The target is subunit F of the eukaryotic V-type proton ATPase, part of the central stalk of this rotary proton pump. The site is a largely nonpolar surface of strands and flanking helices, bordered by loops that carry several charged side chains.

Target sequence: MAEKRTLIAVIADEDTTTGLLLAGIGQITPETQEKNFFVYQEGKTTKEEITDKFNHFTEERDDIAILLINQHIAENIRARVDSFTNAFPAILEIPSKDHPYDPEKDSVLKRVRKLFGE

Starting sequence of the 92-residue helical minibinder: SELSFEELFEENEEEYEELFEELEERIEELRAESGRLDDADVFFEIVRFAADKAESPQLRPVLIIYFVVGFYYGRYDIDYEEIFLAQLRRPR

Modelled complex:
Amino acid sequence: MAEKRTLIAVIADEDTTTGLLLAGIGQITPETQEKNFFVYQEGKTTKEEITDKFNHFTEERDDIAILLINQHIAENIRARVDSFTNAFPAILEIPSKDHPYDPEKDSVLKRVRKLFGE
Amino acid sequence: SELSFEELFEENEEEYEELFEELEERIEELRAESGRLDDADVFFEIVRFAADKAESPQLRPVLIIYFVVGFYYGRYDIDYEEIFLAQLRRPR
């Protein structure tokens, strides 16, 4: 299997995914032809599909270092995201144009607040 | 052999701190030019900056984590370097 986690995966809306792909994030892994991105389609993508891709990138893949996920998409599966406690991959909740970032919902910040007595 | 993310960060920490200061200046310049720079615009600039500065595929995740965590969590007076290191560490 992969010796180290070196790849970045993306679960995001179309605009966010496009911007990340243009920056070189979420490419196709050449050896396996697997996409390292999943595009959420408003009104079409189900919570089951989001959960399946989250589990795929975080538990089935062993080469993902970071999973970037729009915070509003993470909210669809909040219990699942918050329950993921492995050190890798890092789960980073990111904003989108129509959905600003709310630090009160971020899984990482919630853990940090807990460590510092909040 | 390849280094772990923590080893890559520690090996390059001074450079990354200098780059982070450069990123902060870049964001400030963009805010002065635009007058409207929302959270998504800032995030994408951070990602683009990190991608442009990464010299290898191994360094790209390290820079992205460092810059995103530092920029967003530093805003709230949280020690973002400890958060960054916690993201790099495996549970025991």

All structures and binding effects here are computed, not measured. Each design makes swaps in the incumbent, the best binder so far. That is initially the starting sequence, which the model cannot place reliably on the target.

The first design combines Tyr76Ala and Ile78Leu, a change predicted to be neutral for binding. Both swaps lie in a binder loop, where one removes a ring and the other reshapes an aliphatic side chain. Placement remains uncertain, and the start stays the incumbent.

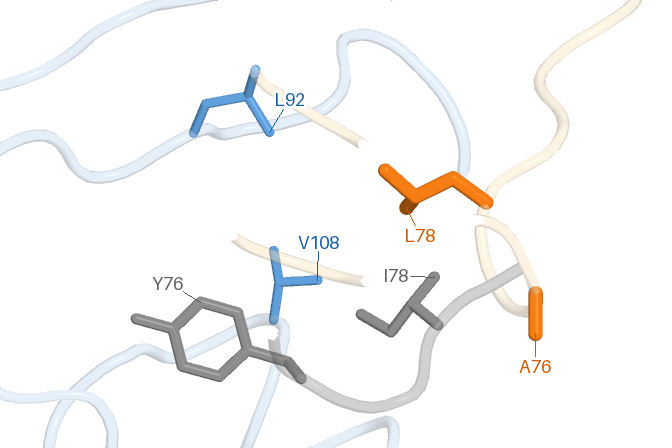
Tyr76Ala and Ile78Leu near target Leu92 and Val108, with old side chains gray, new ones orange and target residues blue. The close-ups each come from a single predicted structure, whose polar contacts are dashed; only those that persist from model to model count as bonds in the text.

Glu2Gln with Ile83Leu is binding-neutral in the model. Removing a charge near the binder's N-terminus and moving a branch point in helix 4 are mild changes, and they yield no dependable contacts. Neither is kept.

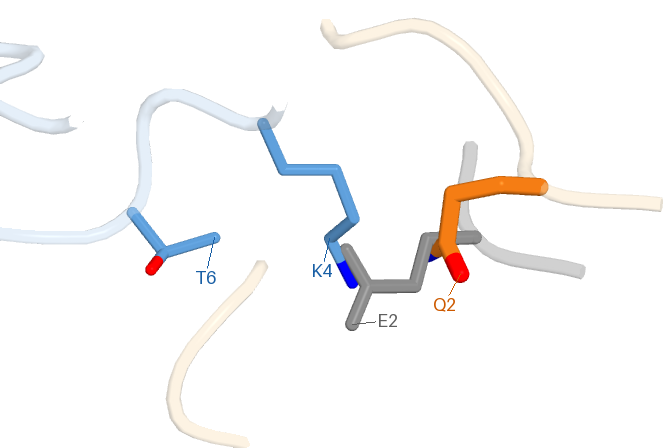
Glu2Gln beside target Lys4 and Thr6.

With Leu3Glu, Ala40Val, Val47Tyr and Ile65Arg, the predicted grip is no tighter or looser than before. The design adds bulk to helix 2 and charge to the N-terminal loop and helix 3. Its docking is still unresolved, so it says little about these positions and is set aside.

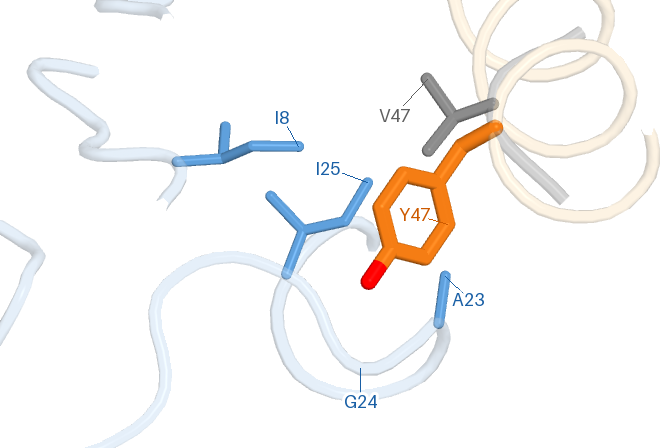
Val47Tyr with target Ile8, Ala23, Gly24 and Ile25.

For Asp41Glu with Phe43Met, the computed binding call is unchanged. Helix 2 gets a longer acid and a flexible chain in place of a ring, but the binder finds no settled position. The incumbent stands.

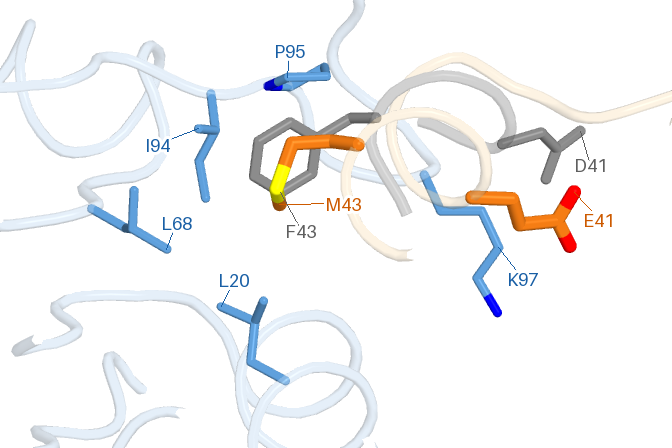
Asp41Glu and Phe43Met near target Leu20, Leu68, Ile94, Pro95 and Lys97.

The predicted effect of Ile65Leu with Gln87Arg is neutral. Contacts do emerge: Leu65 in helix 3 rests against target Ile66 and Leu92, and Arg87 in helix 4 lies along target Ala90 and Val108. They bring no clear advantage, and the swaps are not kept.

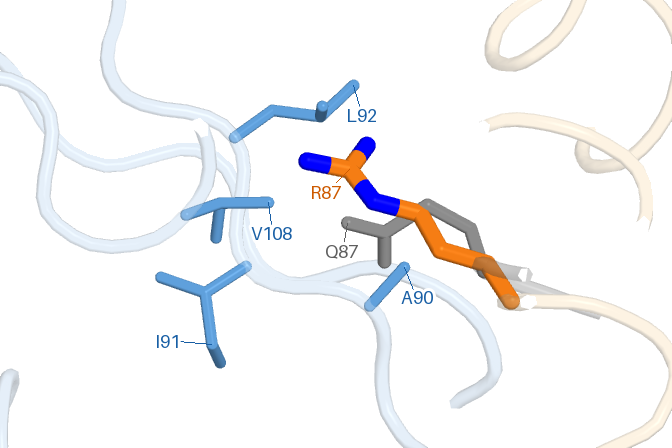
Gln87Arg with target Ala90, Ile91, Leu92 and Val108.

Ile65Tyr, on its own, is predicted to be favorable for binding. Where the isoleucine parent had no reliable placement, the tyrosine spans target Ile66, Ala90 and Leu92. A broad ring probably covers this nonpolar strand surface better than a smaller aliphatic chain does. This design becomes the incumbent.

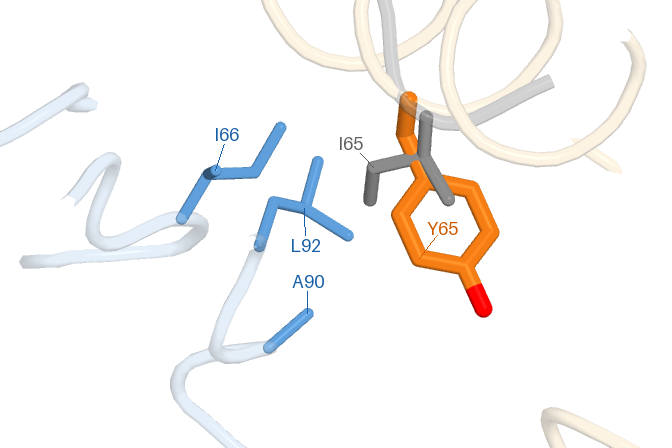
Ile65Tyr against target Ile66, Ala90 and Leu92.

The Ala51Arg and Tyr72Phe change helps predicted binding. Arg51 in helix 2 only grazes target Leu22 and Ala23, much as alanine grazed Ala23. Phe72 in helix 3 keeps the tyrosine's contacts with target Pro95 and Tyr101, while binder Ile64 shifts from target Ile25 to Ile66. Losing a hydroxyl may suit the nonpolar contact at position 72, but the two effects cannot be separated. Both swaps carry forward.

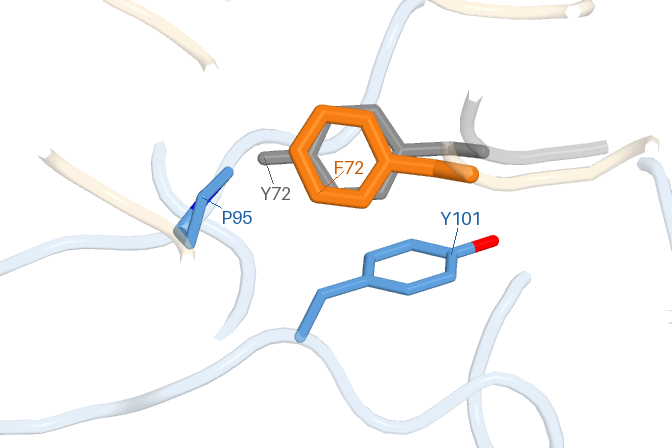
Tyr72Phe beside target Pro95 and Tyr101.

Phe44Tyr with Pro61Ser is a large predicted loss for binding. Phe44 in helix 2 lies across target Thr16, Gly19 and Leu20, and tyrosine trades that packing for a hydrogen bond to Thr16. In helix 3, Ser61 bonds to the backbone of target Thr6 and retains Ile8, but loses proline's contacts with Ala65 and Ile66. The new hydrogen bonds apparently cannot repay the lost nonpolar contact, and the incumbent stays.

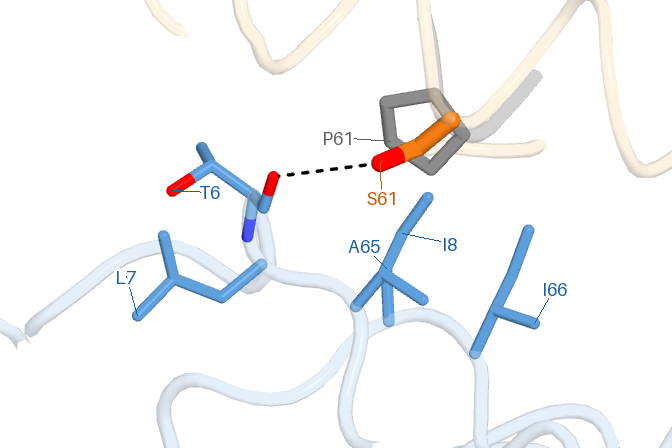
Pro61Ser with target Thr6, Leu7, Ile8, Ala65 and Ile66.

With Phe72Tyr, Ile78Gly, Glu81Arg and Ile83Val, the modelled grip is looser than before. Tyr72 touches the same target residues as phenylalanine, and position 81 stays off the interface. Gly78 gives up target Val112, while Val83 moves from target Val108 to Val112 and Phe116. Weaker support along that target helix is one possible cause, though no swap is isolated. All are dropped.

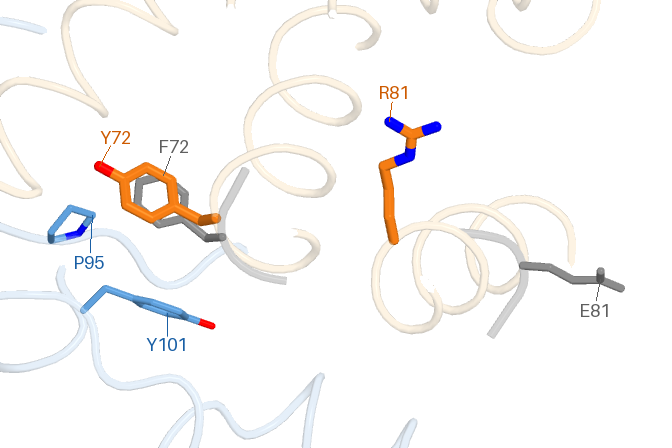
Phe72Tyr and Glu81Arg, with target Pro95 and Tyr101.

For Phe44Gly, Glu45Tyr, Pro61Ala and Tyr65Leu, the computed call is greatly weakened binding. The binder no longer docks convincingly. Glu45 had no lasting contact, but the other swaps shrink three side chains that covered the target's Leu20, Ile8 and Leu92 patches, probably removing too much support at once. The design is discarded.

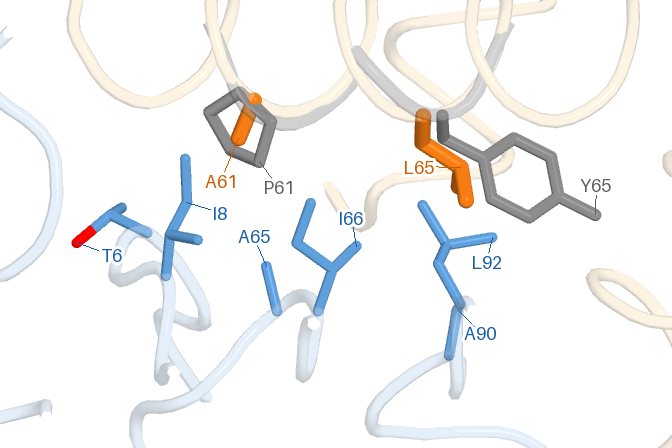
Pro61Ala and Tyr65Leu, overlaid on the earlier pose, with target Thr6, Ile8, Ala65, Ile66, Ala90 and Leu92.

The predicted effect of Tyr76Lys is detrimental. The loop tyrosine leans on target Pro103, whereas lysine finds no lasting partner. Binder Tyr73, Ile78 and Leu85 also lose target Val108, Val112 and Phe116, respectively, suggesting that the ring helps position this whole stretch. Tyr76 stays.

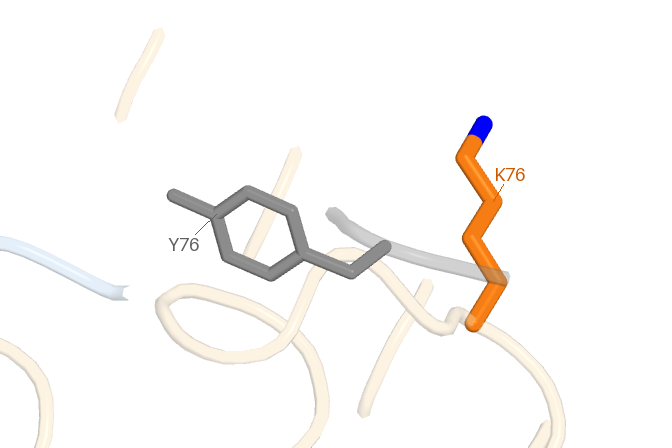
Tyr76Lys with the old binder overlaid on the new pose, and no target residue near enough to draw.

Phe43Trp is predicted to be unfavorable for binding. The larger ring in helix 2 keeps target Ile94 and Pro95 but exchanges Leu20 for Leu68. Despite some new contacts elsewhere, binder Asp39 loses its hydrogen bond to the target Tyr101 backbone, and binder Phe72 loses Pro95 and Tyr101. The extra bulk seems to displace its neighbors, so Phe43 is retained.

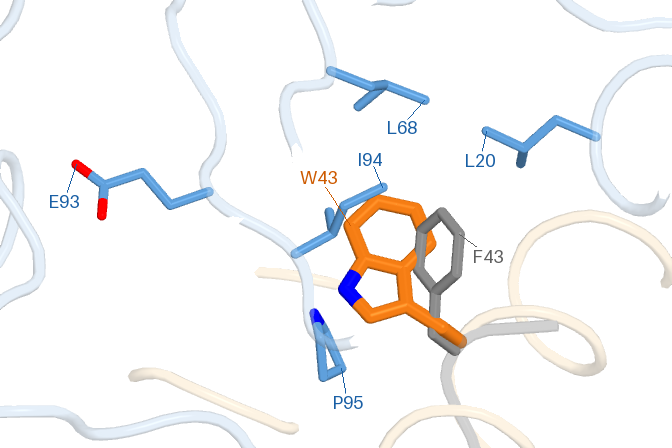
Phe43Trp among target Leu20, Leu68, Glu93, Ile94 and Pro95.

The Phe44Ala change badly hurts predicted binding. Alanine holds none of the ring's contacts with target Thr16, Gly19 and Leu20, and binder Ile64 slips off target Ile66. This single swap shows that Phe44 matters in its own right, probably because Gly19, lacking a side chain, leaves room for a ring to lie close against the target helix. The incumbent stands.

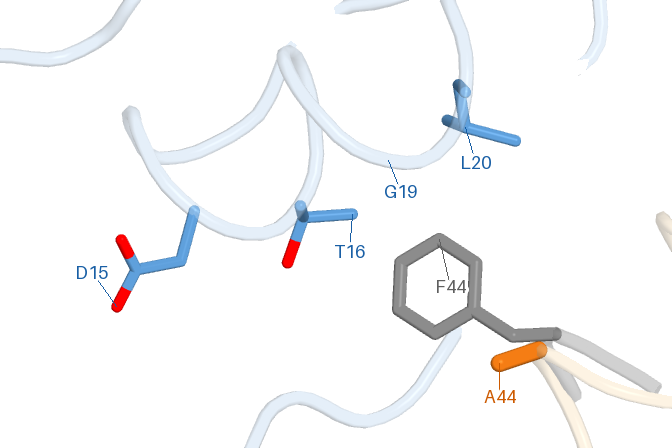
Phe44Ala facing target Asp15, Thr16, Gly19 and Leu20.

Leu85Ile with Ala86Arg is a loss for binding in the model. In helix 4, Ile85 lets go of target Phe116. Ala86 sat against target Arg111 and Val112, with a backbone hydrogen bond to Arg111, but arginine instead reaches Leu115 and Phe116. A long, positive side chain may fit poorly beside Arg111, although the branching of Ile85 could also be responsible. Neither is kept.

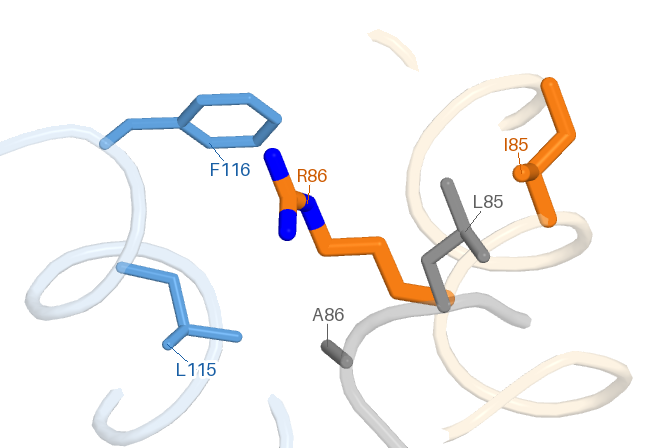
Leu85Ile and Ala86Arg near target Leu115 and Phe116.

With Tyr65Asp, Tyr73Phe, Leu85Trp and Leu88Trp, the predicted grip is far looser than before. Asp65 keeps target Leu92 but loses Ala90, and brings a charge to a nonpolar surface. Phe73 in helix 3 loses the hydrogen bond to target Asp106 and the contact with Val108. Trp85 leaves target Phe116, while Trp88 moves from target Ala87 to Ile66, Phe88 and Ala90. That wider reach does not rescue the design, which is dropped without a single identifiable cause.

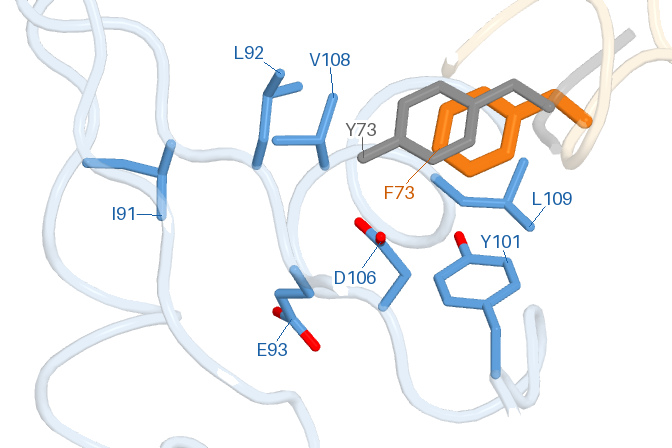
Tyr73Phe with target Ile91, Leu92, Glu93, Tyr101, Asp106, Val108 and Leu109.

For Ala40Gly with Phe72Ala, the computed call is sharply weakened binding. Ala40 in helix 2 met target Ser96 and Lys97, and Phe72 met Pro95 and Tyr101; the variant has no trustworthy placement. Both swaps strip contact from the same target loop, and glycine may also loosen the binder helix. The incumbent remains.

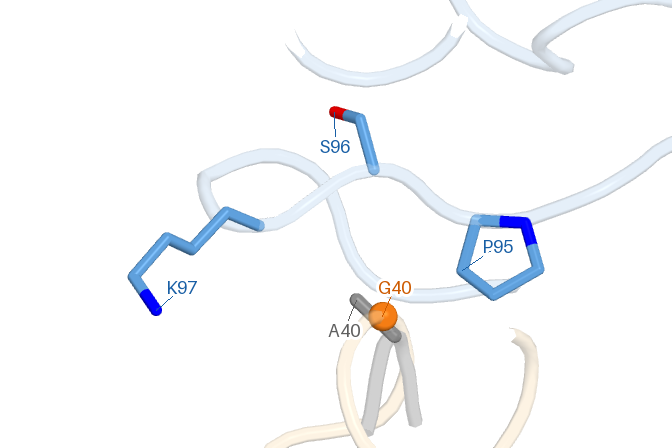
Ala40Gly beside target Pro95, Ser96 and Lys97.

The predicted effect of Glu2Trp with Phe44Asn is strongly detrimental. Trp2 gains target Arg5 and Phe88 where glutamate had no lasting contact, but the small, polar Asn44 abandons target Thr16, Gly19 and Leu20. Given the alanine result, the missing ring is the likelier cause. Both swaps are dropped.

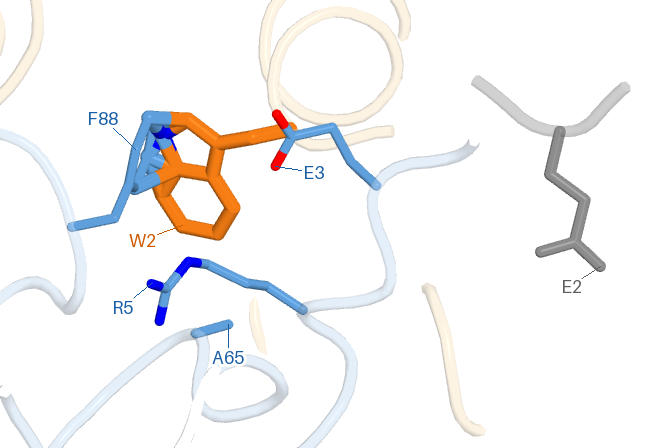
Glu2Trp near target Glu3, Arg5, Ala65 and Phe88.

The combination of Leu3Lys, Arg51Met, Tyr66Phe and Arg90Ala is predicted to be favorable for binding. Met51 settles against target Gly24 and Ile25, where arginine only skimmed Leu22 and Ala23. Lys3 and Ala90, previously off the interface, brush target Phe88 and Thr85, respectively, and binder position 66 still has no partner. Binder Arg89 gains target Leu115, while binder Arg60 and Gln87 lose contacts, including Arg60's hydrogen bond to the target Gly24 backbone. Methionine's nonpolar fit is a plausible contributor, but the credit belongs to the set, which becomes the incumbent.

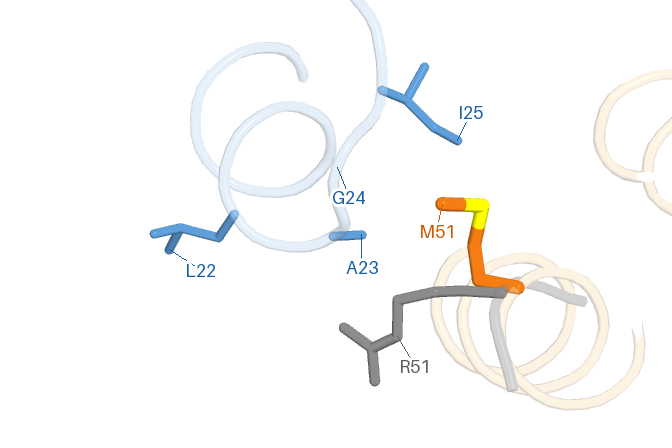
Arg51Met with target Leu22, Ala23, Gly24 and Ile25.

The Pro61Ala change hurts predicted binding. Alanine keeps target Ile8 and Ile66 but loses Ala65, and binder Ile64 and Leu88 lose target Ile66 and Ala87, respectively. Proline's compact ring may both fill this spot and steady the local backbone, consistent with the poor showing of the earlier serine and alanine designs. Pro61 stays.

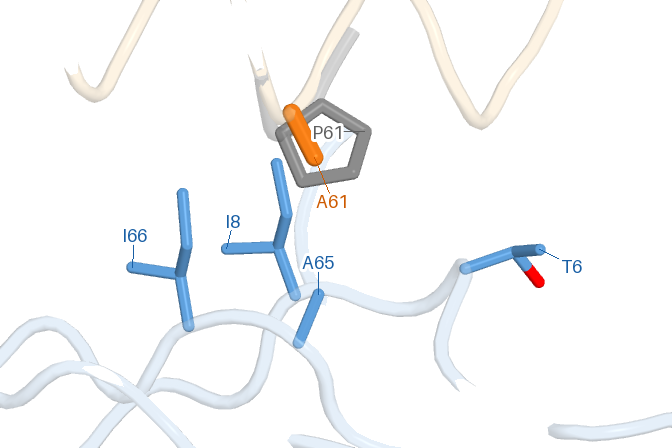
Pro61Ala against target Thr6, Ile8, Ala65 and Ile66.

The best design overall differs from the start by Leu3Lys, Ala51Met, Ile65Tyr, Tyr66Phe, Tyr72Phe and Arg90Ala. Its predicted binding is far better, and its interface is modelled with confidence.

Final sequence: SEKSFEELFEENEEEYEELFEELEERIEELRAESGRLDDADVFFEIVRFAMDKAESPQLRPVLIYFFVVGFFYGRYDIDYEEIFLAQLRAPR

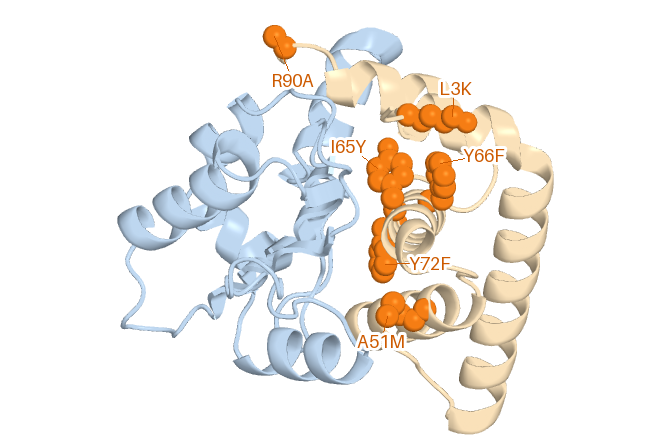
The final complex, with the target pale blue, the binder pale orange and side chains that differ from the start as orange spheres.

The predictions favor a binder that covers several nonpolar patches with closely fitted side chains. Single swaps give the firmest evidence: binder Phe44 on target Thr16, Gly19 and Leu20; Tyr65 on target Ala90 and Leu92; Phe43 between target Leu20, Ile94 and Pro95; and Pro61 on target Ile8, Ala65 and Ile66. Binder Tyr76 is also preferred to lysine, perhaps for a supporting role.

Combined swaps give more tentative support to nonpolar Met51 by target Ile25, a ring at binder position 72 against target Pro95 and Tyr101, and Tyr73 with its hydrogen bond to target Asp106. The same goes for small alanines at binder positions 40 and 86, and Leu85 on target Phe116. Binder Asp38 and Asp41 form modelled salt bridges with target Lys97, though their value is not tested separately.

The predictions argue against shrinking the main nonpolar side chains, trading their packing for polar groups, or enlarging binder Phe43 to tryptophan. In these models, extra contacts at the edge do not compensate for a lost central ring.